# Editing an antibody against a Bacteroides pyrophosphokinase

How does an antibody cover exposed hydrophobic side chains while accommodating the charges and backbone groups scattered among them? That is the problem posed by this site on 2-amino-4-hydroxy-6-hydroxymethyldihydropteridine pyrophosphokinase from Bacteroides. Every structure and binding outcome here comes from computation rather than experiment.

Target sequence: MQNNAKEYNTFPKPLSKMKTCIICIGSNHNPSSNITKAVETLSTLFPDILWGETVVTPAEGVSVPVPDYHNRAAVFTTSMGISELKHRFKEIEKACGRGSDSKSTGIVPLDIDLLQYDGEILKPRDMQMGYVRKALEDIILPNQ

Starting antibody Fv: VH: DVQLQESGPGLVKPSQSLSLTCTVTGYSIKRGAQSNWIRQFPGNELEWMGYINNEGITFYNPSLKSRISITRDTSKNQFFLQLNPVTTEDTATYYCARTSFGENSFAYWGQGTLVTVSA VL: DIKMTQSPSLMSASPGEKVTMTCSASSSVDDVYWYQQKPRSSPKPWIYLTSNLASGVPARFSGSGSGTSYSLTISSMEAEDAATYYCQQSNLATTTFGAGTKLEIK

Predicted starting complex, target first:
């Protein structure tokens, strides 16, 4: 009965009001600088955050050639609701220089996606990506 | 089995640097555990000093942040404490300890090493 | 920083007595953790997430509380329970410990 999607759904829920969250972040513009800044900001905001390794993937869904994406997945807990989380993520994206013209240029300094919140899978396709699966497999659970 | 073991000099002079090593077996520190330093003073008070996460990012007790550095060597599966400069008030038993995701307790502790700061 | 205050600092109990010790936080926390420490030994995890017993902890122990007020209870004291007990919080910013309650057998 080993299925990576089922294993991700069985992450222990804390007995407190904390919600377990899974995110991915990506950048195709100055990724060394922007990913590092995002990792530091998110690690300050969510001190228990655990990061997967960097994976480079081709850009998809853009009309012009753009650089590859550098991606990372992470898991953390928070008492924030989905709306507050997404607001904080947009603030971090803007601080890295994300503007309203990213669709036309295809240049994304930072993108932060919420994949799972409190056991609810919001982005099932992204949850199956190799780098996300590896990051989750590498996390040490409380009883290990 | 999970094991953490502290090592380093037991005697340090005031104004010098305290350096300790935690050697970890039974899991990789690159995997999702926070690697902590905690000390216990002669009066038995416990103080959390800080940790290094699986990405290598550090978080320090604000009372120590000008003097503390936590680093790691993932190829040796070790993490390190440096406290510089020290005074006699830094005399304590130093523990390394592991926390895990979602549980903010220290599930595994080393046996501790006494460091005396004395002229 | 959230200050953790344990009370009493020292207490005694005869075998079979019910023991209750408290841990108060200076502002609300989500959960508290408890450790047992005997002389010349490192602290041992005892109770996690306020009320869950760590592996190997006898069923006579229990933990409870919410907000700023937490407690550890032993339903019937045994000689092996003589130890110092520490409470701890890690409410996302920094970790702080209480000063401990030393429990002695009469």
């Amino acid at each position: 009965m080993q299925n990576n999607a089922k294993e991700y759904n069985t992450f222990p829920k804390p007995l407190s009001k904390m919600k377990t969250c899974i995110i991915c972040i990506g950048s195709n513009h100055n990724p060394s600088s922007n990913i590092t800044k995002a990792v530091e900001t998110l690690s300050t905001l969510f001190p228990d955050i655990l990061w997967g390794e960097t994976v480079v993937t081709p850009a998809e869904g853009v009309s012009v050639p753009v650089p590859d994406y550098h991606n990372r997945a992470a898991v953390f807990t928070t008492s924030m609701g989905i709306s507050e989380l997404k607001h904080r993520f947009k603030e971090i994206e803007k601080a890295c220089g994300r503007g309203s013209d990213s669709k036309s240029t295809g240049i994304v300094p930072l993108d932060i996606d919420l994949l799972q919140y409190d056991g609810e899978i919001l982005k099932p396709r992204d949850m199956q990506m190799g780098y996300v699966r590896k990051a989750l497999e590498d996390i040490i659970l409380p009883n290990q | 089995d999970v094991q953490l073991q502290e090592s380093g000099p037991g005697l340090v002079k005031p104004s010098q640097s305290l350096s300790l090593t935690c050697t970890v077996t039974g899991y990789s520190i690159k995997r999702g555990a926070q690697s902590n330093w905690i000390r216990q003073f002669p009066g038995n008070e416990l103080e959390w000093m800080g940790y290094i996460n699986n990405e290598g990012i550090t978080f320090y007790n604000p009372s120590l942040k000008s003097r503390i550095s936590i680093t790691r060597d993932t190829s040796k599966n070790q993490f390190f404490l440096q406290l510089n400069p020290v005074t006699t008030e830094d005399t304590a038993t130093y523990y390394c300890a592991r926390t895990s995701f979602g549980e903010n307790s220290f599930a595994y502790w080393g046996q501790g090493t006494l460091v005396t700061v004395s002229a | 920083d959230i200050k953790m205050t344990q009370s009493p600092s020292l207490m005694s109990a005869s075998p079979g007595e019910k023991v209750t010790m408290t841990c108060s936080a200076s502002s609300s926390v989500d959960d508290v953790y408890w450790y047992q420490q005997k002389p010349r030994s490192s602290p041992k995890p005892w109770i996690y997430l306020t009320s869950n017993l760590a592996s190997g902890v006898p069923a006579r122990f229990s933990g409870s509380g919410s907000g700023t007020s937490y407690s550890l209870t032993i339903s019937s004291m045994e000689a092996e329970d003589a130890a110092t007990y520490y409470c701890q919080q890690s409410n996302l910013a920094t970790t702080t410990f209480g000063a401990g309650t030393k429990l002695e057998i009469k």

Numbering runs sequentially along each chain. Antibody residues are marked VH or VL, and unmarked residues belong to the target. Each round edits the parent sequence, meaning the best design so far.

## 1. VH F101H + VL D31G

VH F101, in CDR-H3, lies against T20, D48, L50, V75, F76 and T77, while VL D31, in CDR-L1, grazes S16. The variant is predicted to bind far more weakly and is discarded. It has no reliable modelled placement. Polar histidine may suit this largely nonpolar patch poorly, though the glycine could also contribute.

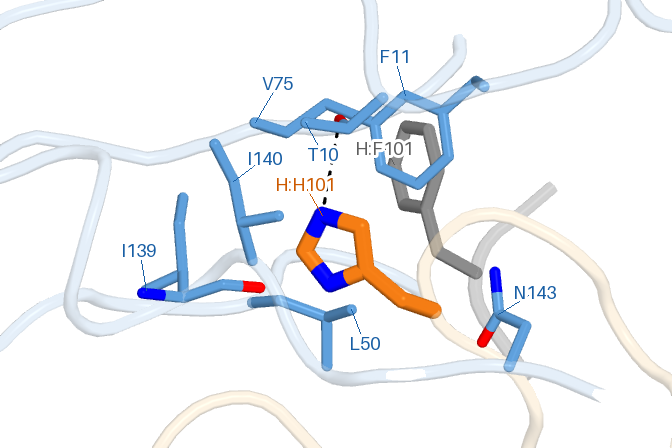
VH F101H near F11, L50 and V75, with the old side chain gray, the new one orange and target residues blue. The close-ups each come from a single predicted structure, whose polar contacts are dashed; the text counts only contacts that most of the models share.

## 2. VH S100G + VL D30E

VH S100, in CDR-H3, brushes P142, and VL D30, in CDR-L1, rests against K17. Predicted affinity decreases, so the parent sequence stays. The binding geometry becomes uncertain. Glycine might loosen its loop, or the longer acid might fit badly.

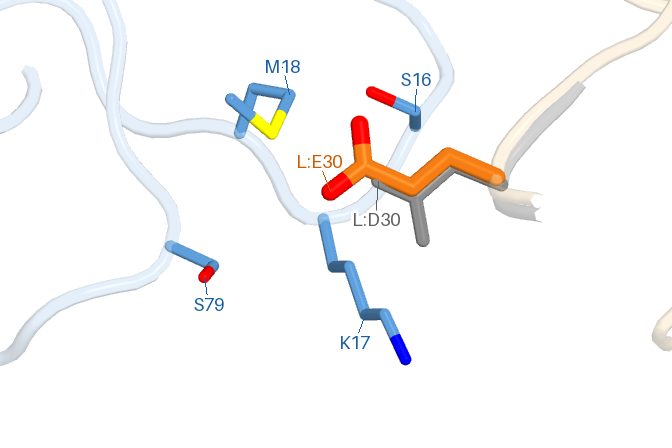
VL D30E near S16, K17 and M18, with the variant laid onto the earlier design's pose.

## 3. VH R31L + VL L92W

VH R31, in CDR-H1, hydrogen-bonds to the backbone of E137 and D138 and contacts I140. VL L92, in CDR-L3, skims P47. The pair is predicted to impair binding and is dropped. No dependable structure emerges. Leucine cannot make arginine's side-chain hydrogen bonds and tryptophan adds bulk, but the cause remains unresolved.

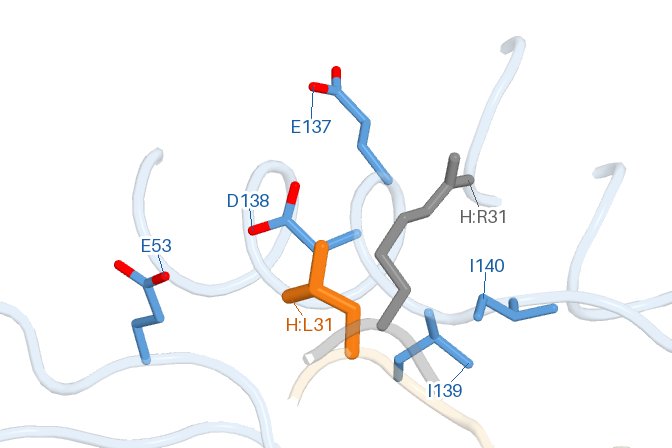
VH R31L beside E137, D138 and I140.

## 4. VH N104R

VH N104, in CDR-H3, has no consistent contact with the target. With arginine, the design is predicted to bind more tightly and becomes the parent sequence.

VH R104 forms a salt bridge with D48. The antibody also shifts, bringing VH F59 against P47 and VH F101 against F11. The likely explanation is that a long, positive side chain reaches a carboxylate that asparagine could not.

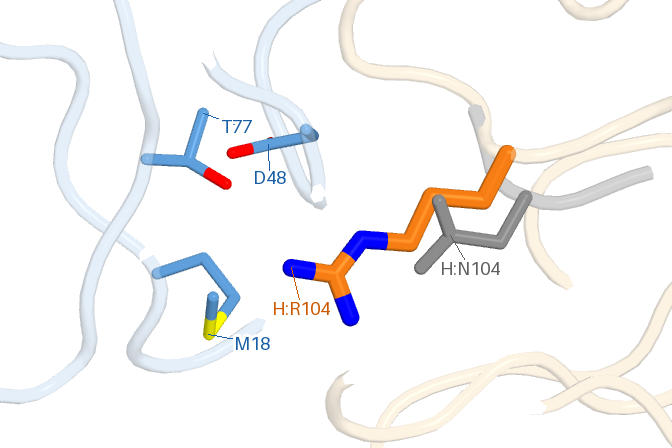
VH N104R with M18, D48 and T77.

## 5. VH E55F + VL L92M

VH E55, in CDR-H2, sits against V39 and W51 and forms a salt bridge with R72. VL L92 only grazes P47. This combination ranks far lower and is rejected. The model cannot place it with confidence. An aromatic ring may be too bulky beside W51, although methionine's part is unknown.

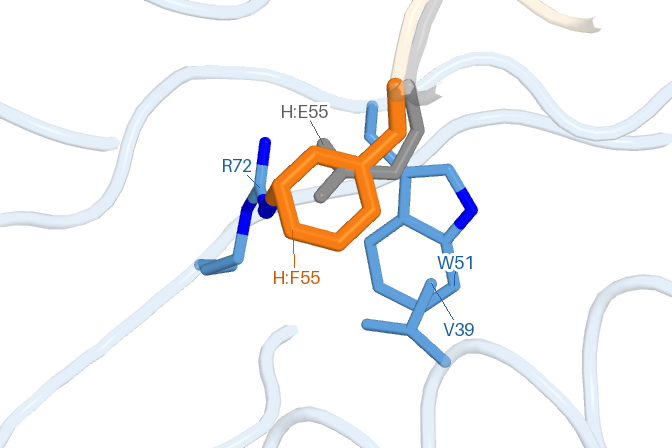
VH E55F among V39, W51 and R72.

## 6. VH E55A + VH T99L

VH E55 again starts against V39, W51 and R72, while VH T99, in CDR-H3, has no stable partner. Predicted affinity increases greatly, and both edits are carried forward.

VH A55 retains only W51, and VH L99 reaches D48. As the antibody moves, VH K30 pairs with E53 and VH R31 gains backbone hydrogen bonds at D138 and I140. VH G32 and VH Y51 lose hydrogen bonds, and VH I57 leaves S43.

The R72 salt bridge therefore appears dispensable. A small residue may let CDR-H2 settle where phenylalanine could not, but the leucine could equally account for the gain.

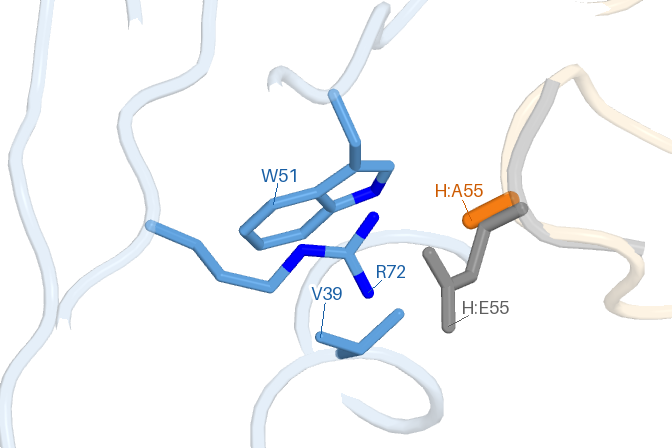
VH E55A among V39, W51 and R72.

## 7. VH I57L

VH I57, in CDR-H2, leans on the helix residues V39 and E40. The edit is predicted to be neutral and is not kept. Leucine holds E40 but loses V39, suggesting that the exact branching matters little here.

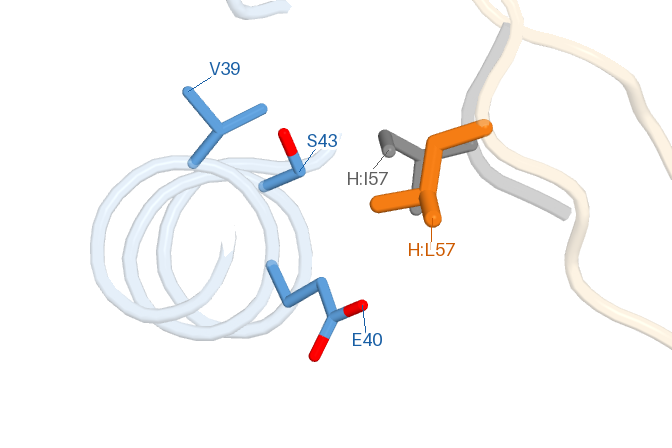
VH I57L beside V39, E40 and S43.

## 8. VH R31V + VH G32K

VH R31 contacts D138 and I140 and hydrogen-bonds to the backbone of both, as well as that of E137. Neighbouring VH G32 lightly touches L50, I140 and P142. Predicted affinity is essentially unchanged, so the parent sequence stands.

Valine keeps only the D138 contact, while lysine hydrogen-bonds to the L141 backbone. VH I57 regains S43, but the E53 salt bridge and some CDR-H3 contacts disappear. Gains may offset losses, and the arginine seems replaceable in this setting.

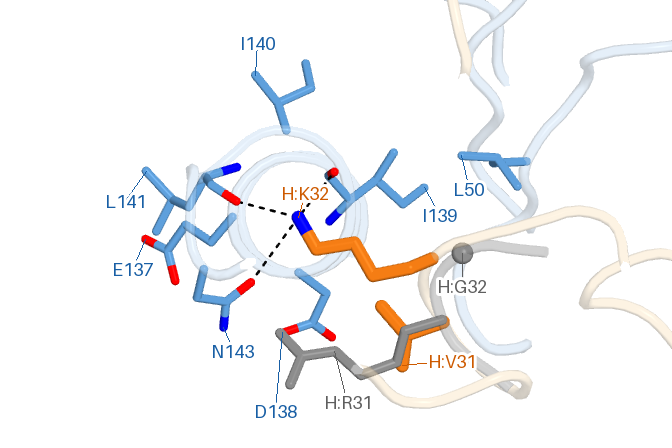
VH R31V + VH G32K near L50, D138, I140 and L141.

## 9. VH Y51R

VH Y51, in CDR-H2, makes only glancing contact with S43 and P47. The variant ranks about level and is set aside. Arginine hydrogen-bonds to the P47 backbone, but VH L99 and VH F101 lose D48, and VH R31 loses its bond to I140. These losses may cancel the new bond's value.

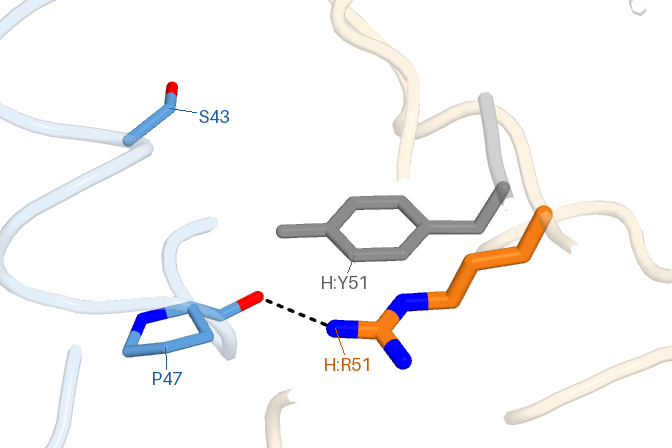
VH Y51R beside S43 and P47.

## 10. VL D31L

VL D31 now forms a salt bridge with K17. Replacing it is predicted to be neutral, and aspartate stays. Leucine lies against K17 and M18, while VH R31 loses contacts at E137 and D138. Lysine has a hydrocarbon stem, so nonpolar contact plausibly substitutes for the charge pair.

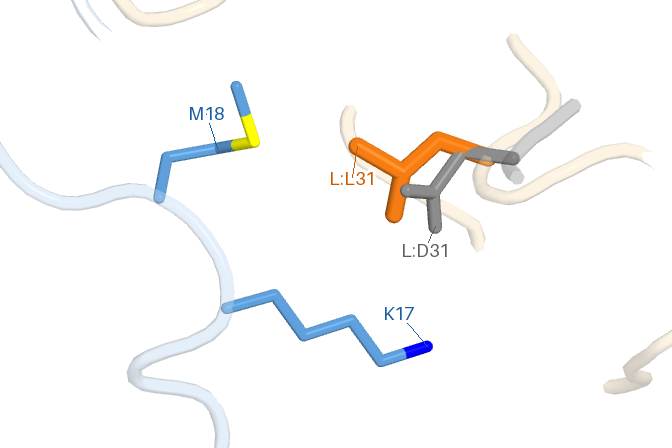
VL D31L beside K17 and M18.

## 11. VH F101S + VL L92H

VH F101 covers its patch around L50, V75 and F76, reaches L141 and makes a backbone hydrogen bond to N143. VL L92 brushes T44. The pair is predicted to be deleterious and is discarded.

Serine contacts only P142, whereas histidine brushes T44 much as leucine did. Together with round 1, this points to the loss of the large hydrophobic ring, though neither round isolates it.

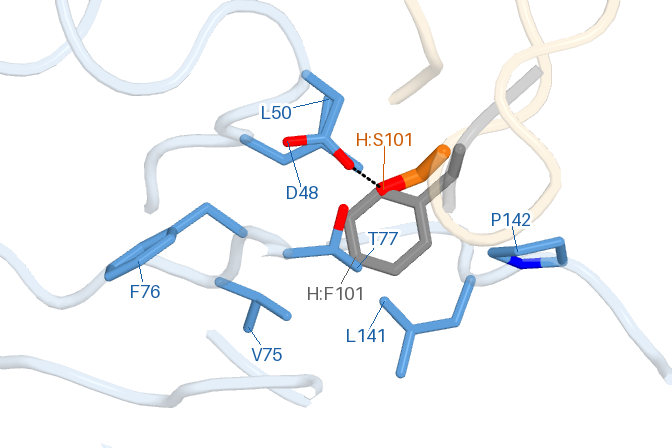
VH F101S with L50, V75, F76 and P142.

## 12. VH G32A + VH R98K

VH G32 skims L50, I140 and P142, and VH R98, in CDR-H3, rests on P142. The edits are predicted to improve binding, giving a new parent sequence.

Alanine only grazes L50, and lysine has no lasting contact. Elsewhere, VH A33 meets D48 and L50 and VL N52 meets L15, while VH R31 releases E137 and I140. The edited residues' own contacts do not explain the gain. Alanine may restrain CDR-H1, but neither edit is tested alone.

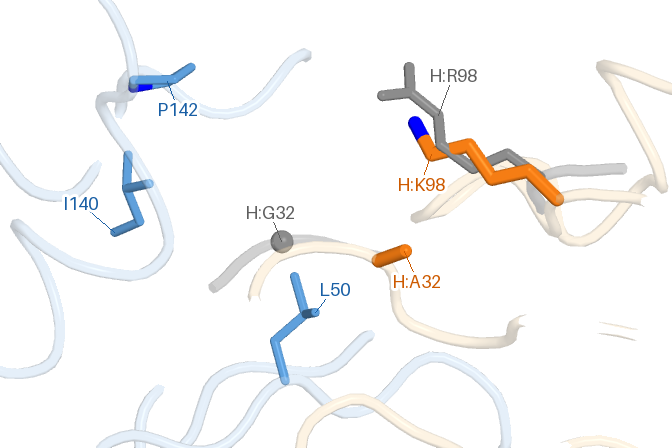
VH G32A + VH R98K near L50, I140 and P142.

## 13. VL D31L + VL L92E

VL D31 pairs with K17, and VL L92 lightly touches T44 and L45. Predicted binding holds steady, and neither edit is adopted. Leucine again trades the salt bridge for nonpolar contact with K17. Glutamate merely brushes T44, which may explain why its charge is tolerated.

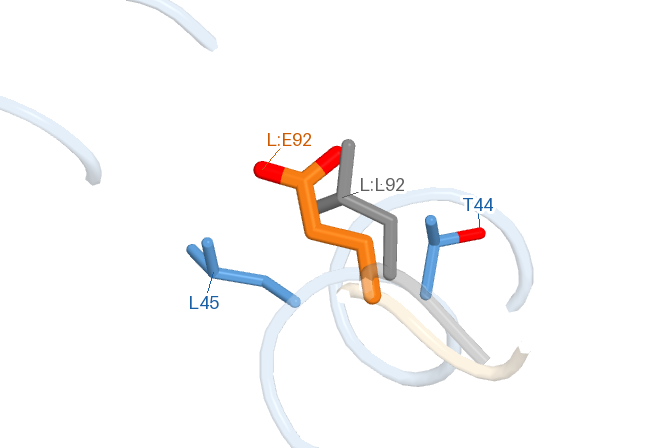
VL L92E beside T44 and L45.

## 14. VH L99F + VL L49R

VH L99 sits against D48, and VL L49, in CDR-L2, against M18. The variant ranks about the same, leaving the parent sequence in place. Both replacements keep those partners. VH R104 gains P47 and VL L92 moves onto L45, but the K17 salt bridge breaks, perhaps balancing the exchange.

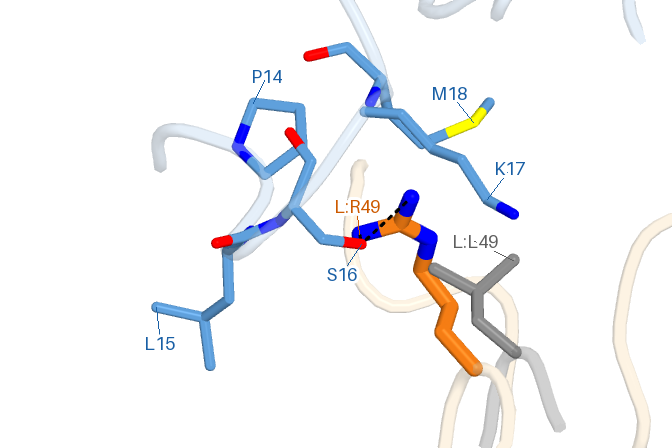
VL L49R beside L15, K17 and M18.

## 15. VL S90M + VL L92E

In CDR-L3, VL S90 grazes P47, and VL L92 grazes T44 and L45. Predicted affinity shows no clear change, so these edits are left out. Methionine still only skims P47, while glutamate settles against T44. This loop probably lies too near the interface's edge for that contact to add much.

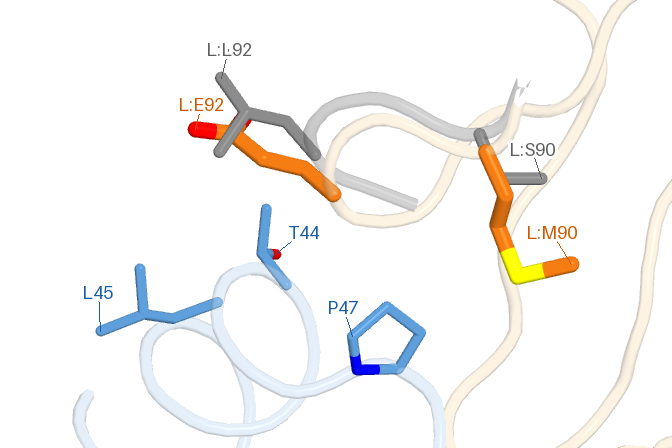
VL S90M + VL L92E beside T44, L45 and P47.

## The resulting design

The best design comes from round 12 and carries VH G32A + E55A + R98K + T99L + N104R, with VL unchanged. It is predicted to bind far more tightly than the start, and its interface is modelled with confidence.

Final sequence: VH: DVQLQESGPGLVKPSQSLSLTCTVTGYSIKRAAQSNWIRQFPGNELEWMGYINNAGITFYNPSLKSRISITRDTSKNQFFLQLNPVTTEDTATYYCAKLSFGERSFAYWGQGTLVTVSA VL: DIKMTQSPSLMSASPGEKVTMTCSASSSVDDVYWYQQKPRSSPKPWIYLTSNLASGVPARFSGSGSGTSYSLTISSMEAEDAATYYCQQSNLATTTFGAGTKLEIK

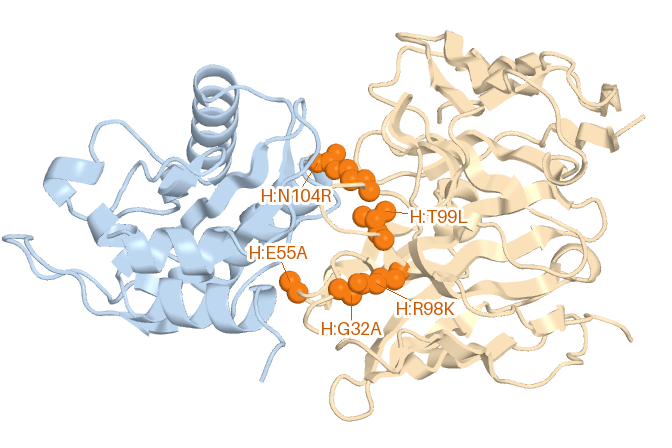
The whole final complex, with the target pale blue, the antibody pale orange and side chains that differ from the start as orange spheres.

## What this target wants from a binder

The predictions favor an interface centred on CDR-H3. Phenylalanine at VH 101 covers F11, L50, V75, F76 and their neighbours. Arginine at VH 104, the only improvement isolated by a single edit, pairs with D48 and hydrogen-bonds to the T77 backbone. Leucine or phenylalanine at VH 99 also rests against D48.

Around this core, the predictions favor alanine at VH 55 beside W51, and alanine at VH 32 with lysine at VH 98, though these gains all come from paired edits. Hydrophobic VH I57 and VH F59 cover the helix from V39 to T44, while VH R31, VH Q34 and VH N54 bond to exposed target backbone. VL contacts L15, K17 and M18 and appears more tolerant, accepting either aspartate or leucine at VL 31.

The predictions caution against small or polar residues at VH 101 and a bulky ring at VH 55, and less specifically against the pairs in rounds 2 and 3. They also give little reason to add a peripheral hydrogen bond at the expense of contacts around D48.